# Antibody substitutions at a charged site on a GFA family protein

This site on a GFA family protein from Alphaproteobacteria mixes arginines and a lysine with a run of serines and an exposed aspartate. Such polar groups are already well served by water, so a binder must replace what it displaces with partners of suitable charge and geometry.

Target sequence: MTSEITGGCLCGGVRYRASGTPLNSRICHCRQCQKAVGAAFNARILFPADQVHLEGRHKTRHSSSDLLRGFCPDCGTSVFTHRLSSDWISVTAGSLDRP

Starting antibody Fv: VH: QVQLQESGPGLVKPSETLSLTCTVSGGSISSDKYLWGWIRQPPGKGLEWIGSILYDGDTYYNPSLKSRVTISVDTSKNQFSLKMNSMTAADTAVYYCARIEHDYDDDDYPDFIWVLDYWGQGTLVTVSS VL: QSALTQPPSVSGAPGQRVAISCTGSSANIGPGKIVHWYQQLPRTAPKLLIYGKRPGHSGVPDRFSGSQSGTSASLVITGLQPEDEADYFCQSVDSSQRAIVFGTGTKVTVL

In silico complex, binder last:
Amino acid sequence: MTSEITGGCLCGGVRYRASGTPLNSRICHCRQCQKAVGAAFNARILFPADQVHLEGRHKTRHSSSDLLRGFCPDCGTSVFTHRLSSDWISVTAGSLDRP
Amino acid sequence: QVQLQESGPGLVKPSETLSLTCTVSGGSISSDKYLWGWIRQPPGKGLEWIGSILYDGDTYYNPSLKSRVTISVDTSKNQFSLKMNSMTAADTAVYYCARIEHDYDDDDYPDFIWVLDYWGQGTLVTVSS
Amino acid sequence: QSALTQPPSVSGAPGQRVAISCTGSSANIGPGKIVHWYQQLPRTAPKLLIYGKRPGHSGVPDRFSGSQSGTSASLVITGLQPEDEADYFCQSVDSSQRAIVFGTGTKVTVL
């Protein structure tokens, strides 16, 4: 029986489900993370990209050539980051249904 | 679309100071996304990173060169500069400026991920004895 | 100053596969480190070729790819072409020094 972690943006327009055990849980203080989430750090939970199922209309922006950041265009919530060279997706801890 | 252009003297006397300037066009130097760096290559030899600067003045230097190198930035002119003291014949090289994408590895902080995505054409600096 | 180790030269006939190794330590190629590759054509500046395992820009032919394992990285050219004759440098960041480190360089010769 596989645990499922769920979350989404403030308005509910972007939702996700992640299966399996997270790869890790980390806090990032880089300037890009601070600006992307509007906070002193970005707390995040990492999963293999193929274990994250996204629903709803999101937008992405490259914050670097290797990083895509996903957010809700309607409410602005930063929801995920996808590192292309490592094939993982992180979700923001603040977007979790159960933090 | 970003372009970098080195400028400065091509000849420097032994023991004197090299001064080079890099002018950035097609993009702003004032960004948390990028460091601005200097690299050199002696004729027929490999590449050596000299140092890099963030627009706010934070600098990173090659430890072997740190004692004689100063890198500075002038955001109002969209330029950054290199000064290297006590030049010798061993410092003869092509000097490049470059834009460095400034990133972190989210899996293994505090490791920097730096890649030189745009380079200037380079300027030969000869130290004549 | 430490450098990443590359073979001085590699050669192959057109259409062949060649690989260029880049060897370092856990401080510069180990887990969490990403190795980049640059192509330097004669009398030109180096140009970003490979970001980790992906093309560094949209013009990079599909025959170029990168990989990493342990404390080593590799640039692979499948289907070698005459225009691939150049010098190739790997590059990473040494975490203990917070310093950019380049490889010693490899000349690729097309026979």

The structures were modeled rather than measured, so every effect on binding is a prediction. HC and LC mark the antibody's heavy and light chains, each numbered sequentially, and residues without a chain label belong to the target. Each variant was built on the running best and compared with it.

## LC Tyr51Trp

The framework substitution LC Tyr51Trp left predicted affinity about the same. The tyrosine had rested against Asp66, and the larger indole also reached Ser85. The pose shifted, adding salt bridges to Arg26 and Arg44 but losing one to Lys35, along with some HC Glu101 contacts. These changes may have offset each other, and the starting design was retained.

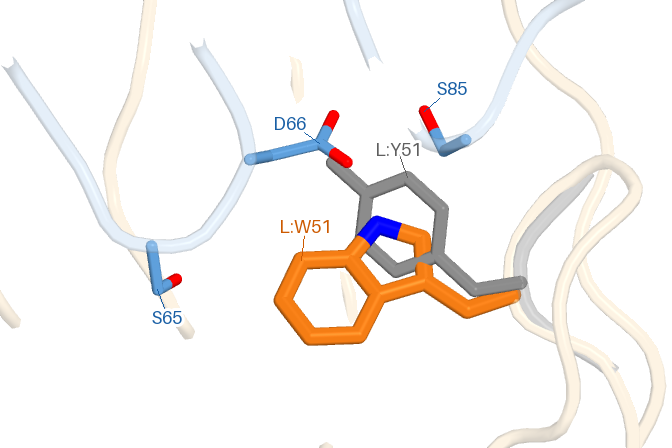
LC Tyr51Trp near Ser65, Asp66 and Ser85, with the old binder laid onto the new pose, the old side chain gray, the new one orange and target residues blue. Only one of the repeated predictions is pictured each time, with dashes for its possible hydrogen bonds; the description keeps to bonds found in a majority of the models.

## LC Ile34Leu

Predicted binding was essentially unchanged by LC Ile34Leu in CDR-L1. Isoleucine had only grazed Asp66, Arg83 and Ser85, and leucine still brushed Asp66 and Ser85. Exchanging hydrophobic isomers probably mattered little at so loose a contact, and isoleucine stayed.

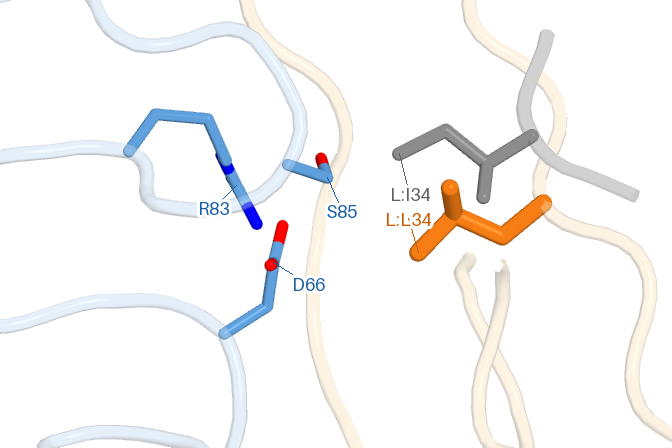
LC Ile34Leu beside Asp66, Arg83 and Ser85.

## LC Arg54His

With LC Arg54His in CDR-L2, predicted affinity increased. Arginine had formed a salt bridge with Asp66, hydrogen-bonded to the Ser65 backbone and touched Leu84, whereas histidine made no consistent contact. Those losses do not explain the gain, although HC Asp105 newly paired with Arg44 and LC Ile34 settled against Asp66. This variant became the running best.

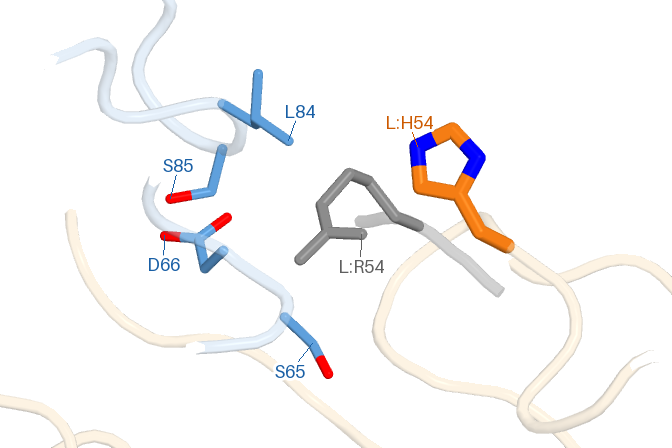
LC Arg54His with Ser65, Asp66, Leu84 and Ser85.

## HC Asp32Met and HC Asp103Thr

Combining HC Asp32Met in CDR-H1 with HC Asp103Thr in CDR-H3 made predicted binding far weaker, and the complex could not be modeled reliably. HC Asp32 had touched Arg31 and paired with Lys35, while HC Asp103 had bonded to Ser64 and paired with Arg83. Neutral replacements cannot form salt bridges, a likely cause, though neither substitution was isolated. Both were discarded.

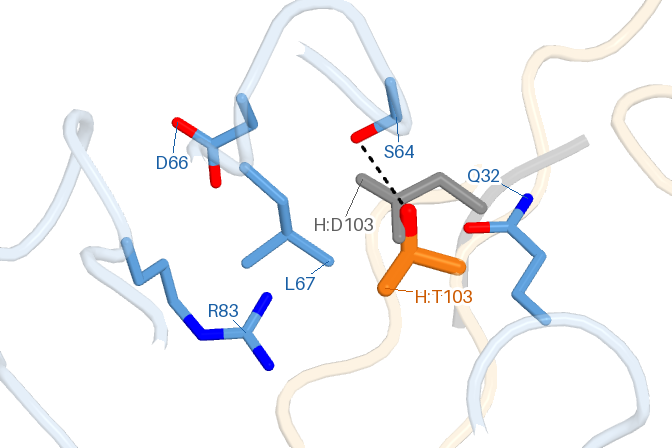
HC Asp103Thr among Gln32, Ser64, Asp66, Leu67 and Arg83.

## LC Gln97Leu

Predicted affinity decreased with LC Gln97Leu in CDR-L3. Neither side chain held a contact with the target, and although LC Ile34 lost its packing against Asp66, the cause remained unclear. Glutamine was kept.

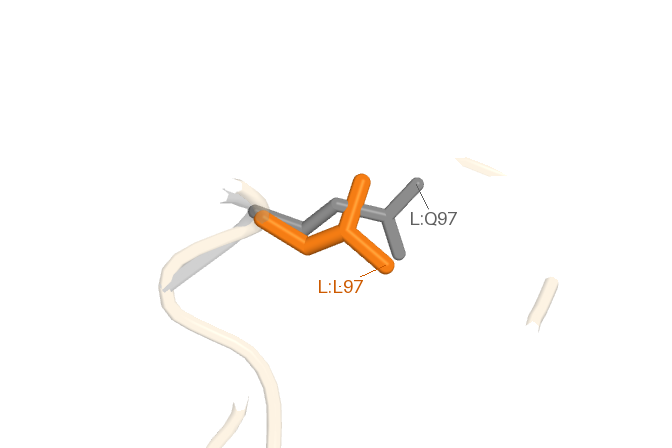
LC Gln97Leu, with the old binder laid onto the new pose and no target residue close enough to draw.

## HC Lys33Tyr and HC Tyr104Asp

The variant carrying HC Lys33Tyr in CDR-H1 and HC Tyr104Asp in CDR-H3 was expected to be a stronger binder. Lysine had skimmed Gln32, His62 and Ser63, while its replacement laid a ring against Ser63. HC Asp104 preserved the old tyrosine's contact with Cys30. Nearby, HC Asp106 met Arg26 and HC Asp107 formed a backbone hydrogen bond with Ile27, although the HC Asp105 salt bridge to Arg44 was lost.

Removing a positive charge and adding a negative one plausibly suited this basic surface, but the credit could not be divided. Both substitutions entered the running best.

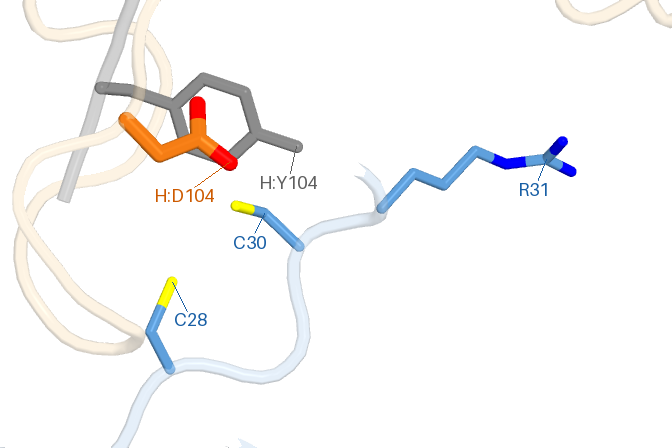
HC Tyr104Asp near Cys28, Cys30 and Arg31.

## HC Tyr33Lys and LC Ser95Val

Predicted binding was weaker when HC Tyr33Lys accompanied LC Ser95Val in CDR-L3. The restored lysine only grazed Gln32 and Ser63, and LC position 95 stayed off the target. CDR-H3 gained some contacts but lost those from HC Asp104 to Cys30 and HC Asp106 to Arg26's charge. The result was consistent with a useful tyrosine, though the valine may have contributed. Neither was kept.

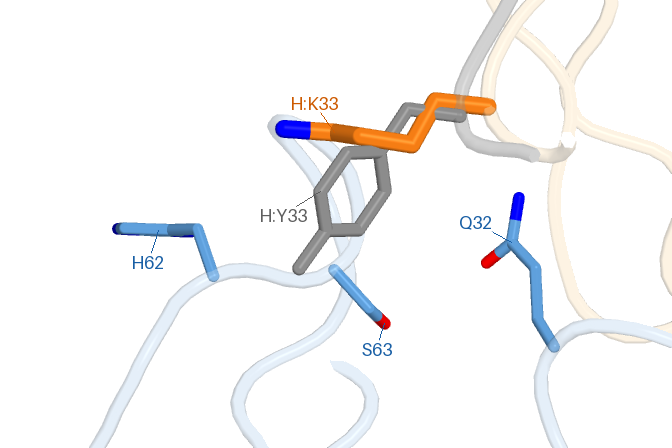
HC Tyr33Lys beside Gln32, His62 and Ser63.

## HC Tyr33Leu and LC Tyr51Arg

HC Tyr33Leu with LC Tyr51Arg sharply decreased predicted affinity, leaving no dependable binding geometry. The HC tyrosine had covered Ser63, and the LC tyrosine Ser65 and Asp66. Arginine might in principle pair with Asp66, but losing both flat rings may have removed support along this loop. The pair was dropped.

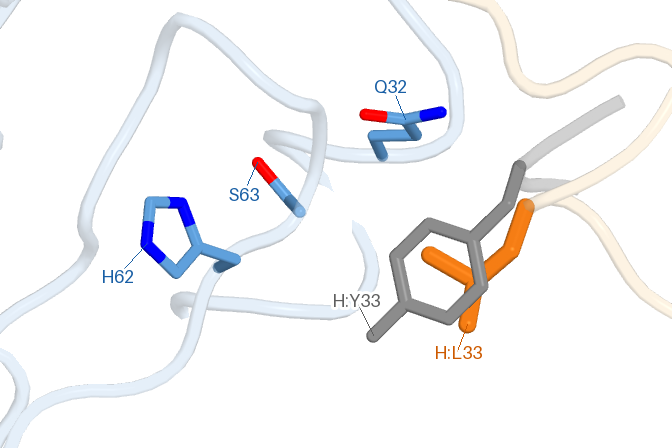
HC Tyr33Leu with Gln32, His62 and Ser63.

## HC Glu101Asp

Shortening a CDR-H3 side chain through HC Glu101Asp made predicted binding much weaker. Like glutamate, aspartate lay against Ser64 and Ser65 and hydrogen-bonded to the side chain and backbone of Ser65. Elsewhere, HC Phe112 left Arg83 and HC Asp105 paired with Arg44. The shorter reach may have strained the loop, but the contacts did not account for so large a loss. Glutamate remained.

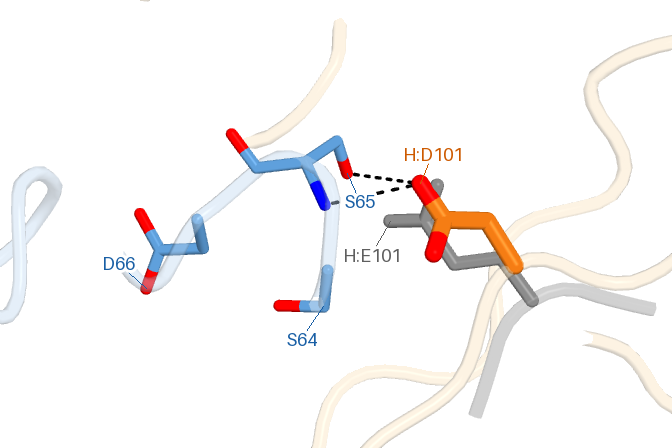
HC Glu101Asp at Ser64, Ser65 and Asp66.

## HC Asp32Gly and HC Glu101Asp

Together, HC Asp32Gly and HC Glu101Asp gave an expected weaker binder. Glycine kept the backbone hydrogen bond to Gln32 but gave up the packing and salt bridge with Lys35. HC Asp101 again held the serines, and HC Phe112 again left Arg83. The decline was smaller than with HC Glu101Asp alone, perhaps helped by a new HC Asp111 salt bridge to Arg26, so it could not be blamed on the glycine. The running best stood.

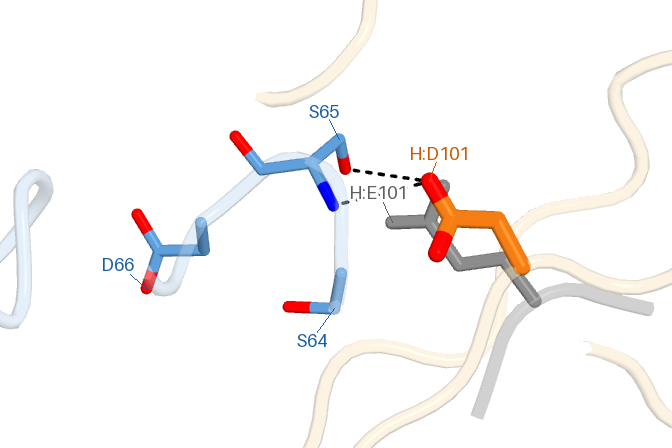
HC Glu101Asp in the double variant, with Ser64, Ser65 and Asp66.

## HC Tyr55Leu and HC Glu101Ala

A large decrease in predicted affinity followed HC Tyr55Leu in CDR-H2 combined with HC Glu101Ala. The antibody could no longer be placed with confidence. Tyrosine had hydrogen-bonded to Lys35 and glutamate to Ser65, which neither nonpolar replacement could do. Either loss may have mattered, and both original residues stayed.

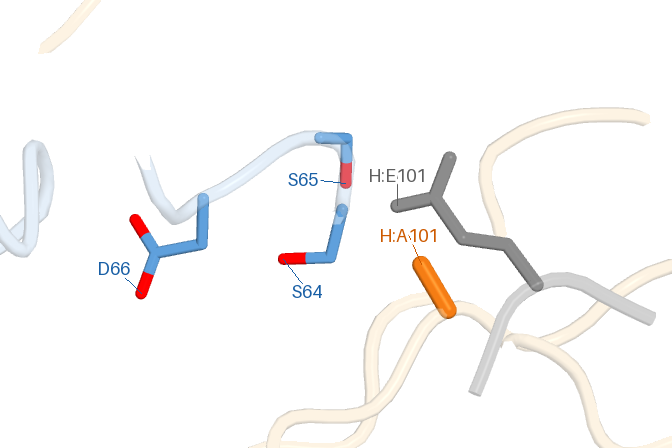
HC Glu101Ala near Ser64, Ser65 and Asp66.

## HC Glu101Thr and HC Ile113Glu

The CDR-H3 pair HC Glu101Thr and HC Ile113Glu was expected to be a far weaker binder, with no trustworthy model of the complex. Threonine lacked the reach and charge that glutamate had offered Ser65. Isoleucine had rested against Asp66, where an incoming carboxylate would probably be repelled. Neither substitution was carried forward.

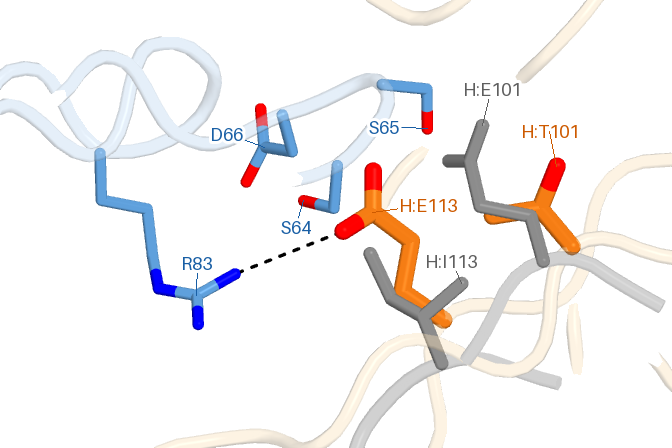
HC Ile113Glu and HC Glu101Thr with Ser64, Ser65, Asp66 and Arg83.

## HC Asp103Trp and HC Asp105Gln

Predicted binding became far weaker with HC Asp103Trp and HC Asp105Gln, and the modeled placement was unreliable. Both aspartates had paired with Arg83. HC Asp103 had also bonded to Ser64, and HC Asp105 had engaged Arg26 and, through its backbone, Arg44. Neutralizing both while adding an indole's bulk probably disrupted this network, and the variant was set aside.

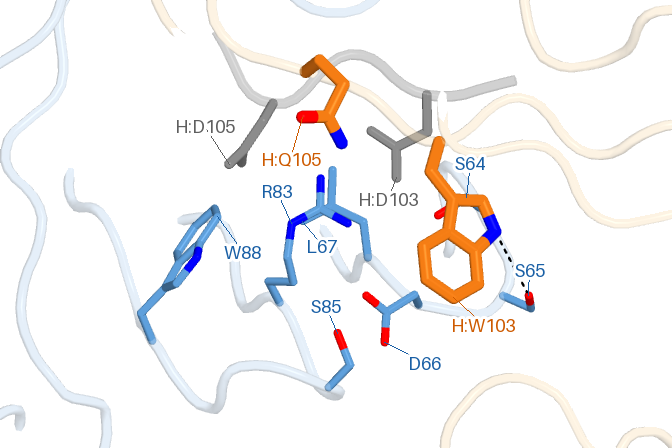
HC Asp103Trp and HC Asp105Gln near Ser64, Asp66, Arg83 and Trp88.

## HC Asp56Gly and HC Asp105Glu

HC Asp56Gly in CDR-H2 with HC Asp105Glu left predicted affinity roughly level. HC position 56 had no stable contact before or after. The longer glutamate gave up the aspartate's bonds to Arg26, Arg44 and Arg83 and merely brushed Cys28 and Cys30. However, HC Asp104 and HC Asp106 both paired with Arg44, suggesting that neighboring acids could compensate. The running best was unchanged.

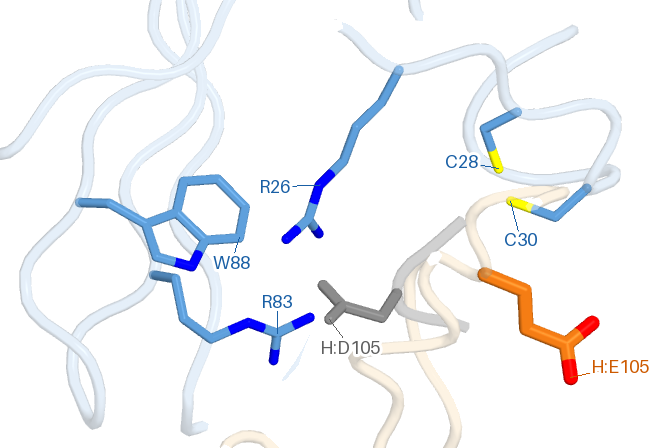
HC Asp105Glu among Arg26, Cys28, Cys30, Arg83 and Trp88.

## HC Tyr109Asn and LC His54Arg

Predicted affinity increased with HC Tyr109Asn in CDR-H3 and the reversion LC His54Arg. Neither residue at HC position 109 held the target, while arginine restored the Asp66 salt bridge that histidine lacked. HC Asp32 also paired with Arg31, and HC Asp107 closed against Ile27. Because removing this arginine had earlier helped, its value may depend on context, or the asparagine may have driven the gain indirectly. Both joined the running best.

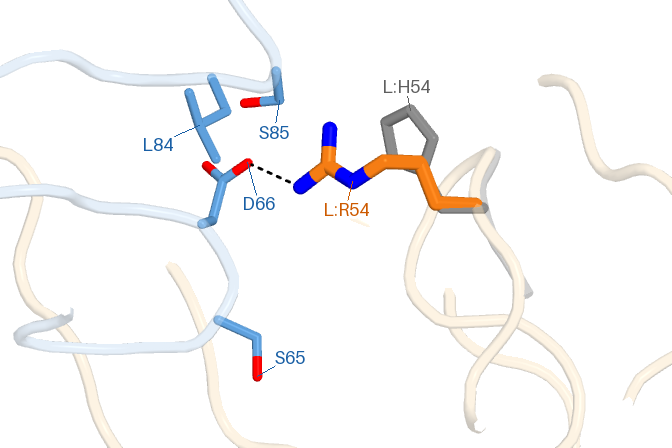
LC His54Arg with Ser65, Asp66, Leu84 and Ser85.

## HC Tyr33Trp and HC Phe112Leu

With HC Tyr33Trp and the CDR-H3 substitution HC Phe112Leu, predicted binding was weaker. Tryptophan still covered Ser63, but leucine lost phenylalanine's contact with Arg83, and salt bridges to Arg26 and Arg31 disappeared despite new contacts elsewhere. An aromatic face can stack with an arginine's guanidinium group, so the leucine was a plausible but unproven cause. Neither was adopted.

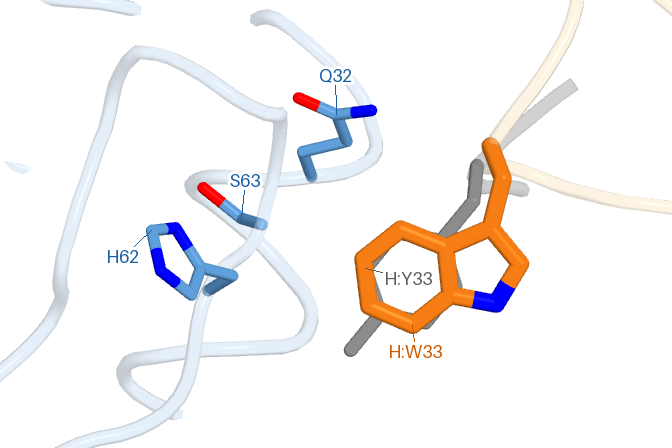
HC Tyr33Trp beside Gln32, His62 and Ser63.

## HC Asp32Tyr and HC Asp103Leu

HC Asp32Tyr plus HC Asp103Leu greatly decreased predicted affinity, and no convincing complex emerged. HC Asp32 had paired with Arg31 and Lys35, and HC Asp103 with Arg83. Leucine removed a like charge from beside Asp66, but any relief was apparently outweighed by the lost polar bonds. Both aspartates were retained.

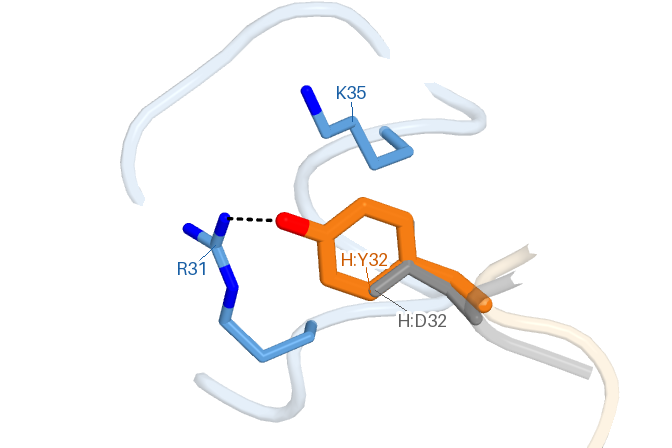
HC Asp32Tyr near Arg31 and Lys35.

## HC Asp107Arg

The CDR-H3 charge reversal HC Asp107Arg gave an expected weaker binder. Aspartate had lain along Ile27, Cys28 and His29, bonding backbone to backbone with Ile27 and to both the backbone and side chain of His29. Arginine held none of these contacts, probably because a long cation poorly replaced a compact hydrogen-bond acceptor. Aspartate stayed.

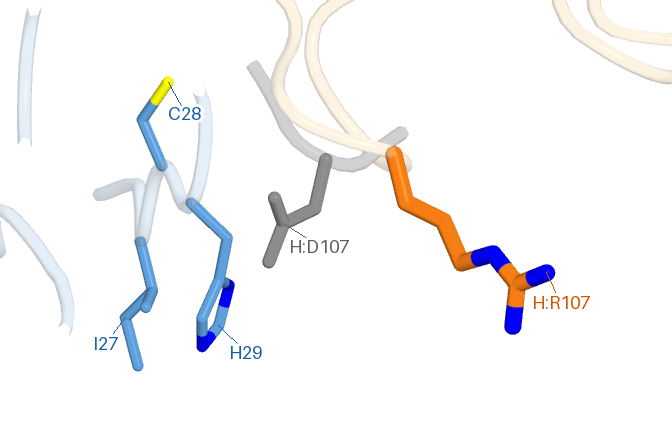
HC Asp107Arg with Ile27, Cys28 and His29.

## The resulting design and the target's preferences

The best design overall carried HC Lys33Tyr, HC Tyr104Asp and HC Tyr109Asn, with LC position 54 back at arginine. Its predicted binding was far stronger than that of the starting design, and confidence in its modeled interface was moderate.

Final antibody Fv: VH: QVQLQESGPGLVKPSETLSLTCTVSGGSISSDYYLWGWIRQPPGKGLEWIGSILYDGDTYYNPSLKSRVTISVDTSKNQFSLKMNSMTAADTAVYYCARIEHDDDDDDNPDFIWVLDYWGQGTLVTVSS VL: QSALTQPPSVSGAPGQRVAISCTGSSANIGPGKIVHWYQQLPRTAPKLLIYGKRPGHSGVPDRFSGSQSGTSASLVITGLQPEDEADYFCQSVDSSQRAIVFGTGTKVTVL

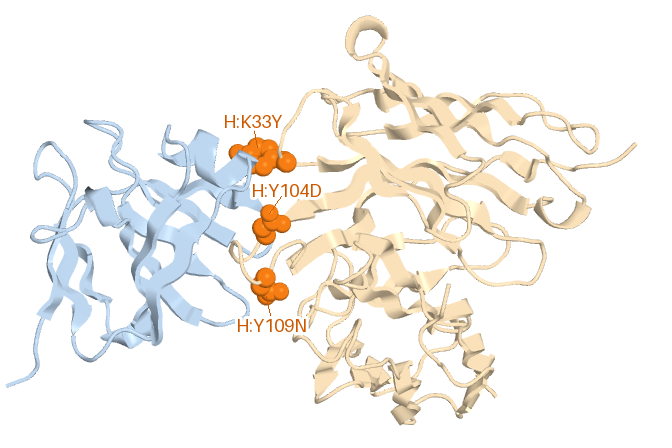
The whole final complex, with the target pale blue, the binder pale orange and side chains that differ from the start as orange spheres.

The predictions favored an acidic CDR-H3, with HC Asp103 at Ser64 and Arg83, HC Asp105 and HC Asp106 toward Arg26, and HC Asp107 at Ile27 and His29. Single substitutions most directly supported HC Asp107 and HC Glu101, whose length appeared to matter beside Ser65. With less certainty, the models favored HC Asp32 facing Arg31 and Lys35, HC Tyr55 bonding to Lys35, HC Asp104 at Cys30, and aromatic rings at HC Tyr33, HC Phe112 and LC Tyr51.

The predictions argued against shortening HC Glu101, neutralizing HC Asp103 together with another contacting aspartate, or putting a cation at HC position 107. Added acidity was not favored everywhere: the best design met Asp66 with neutral HC Ile113 and positive LC Arg54, and the variant placing glutamate there, alongside another substitution, was predicted to bind far more weakly.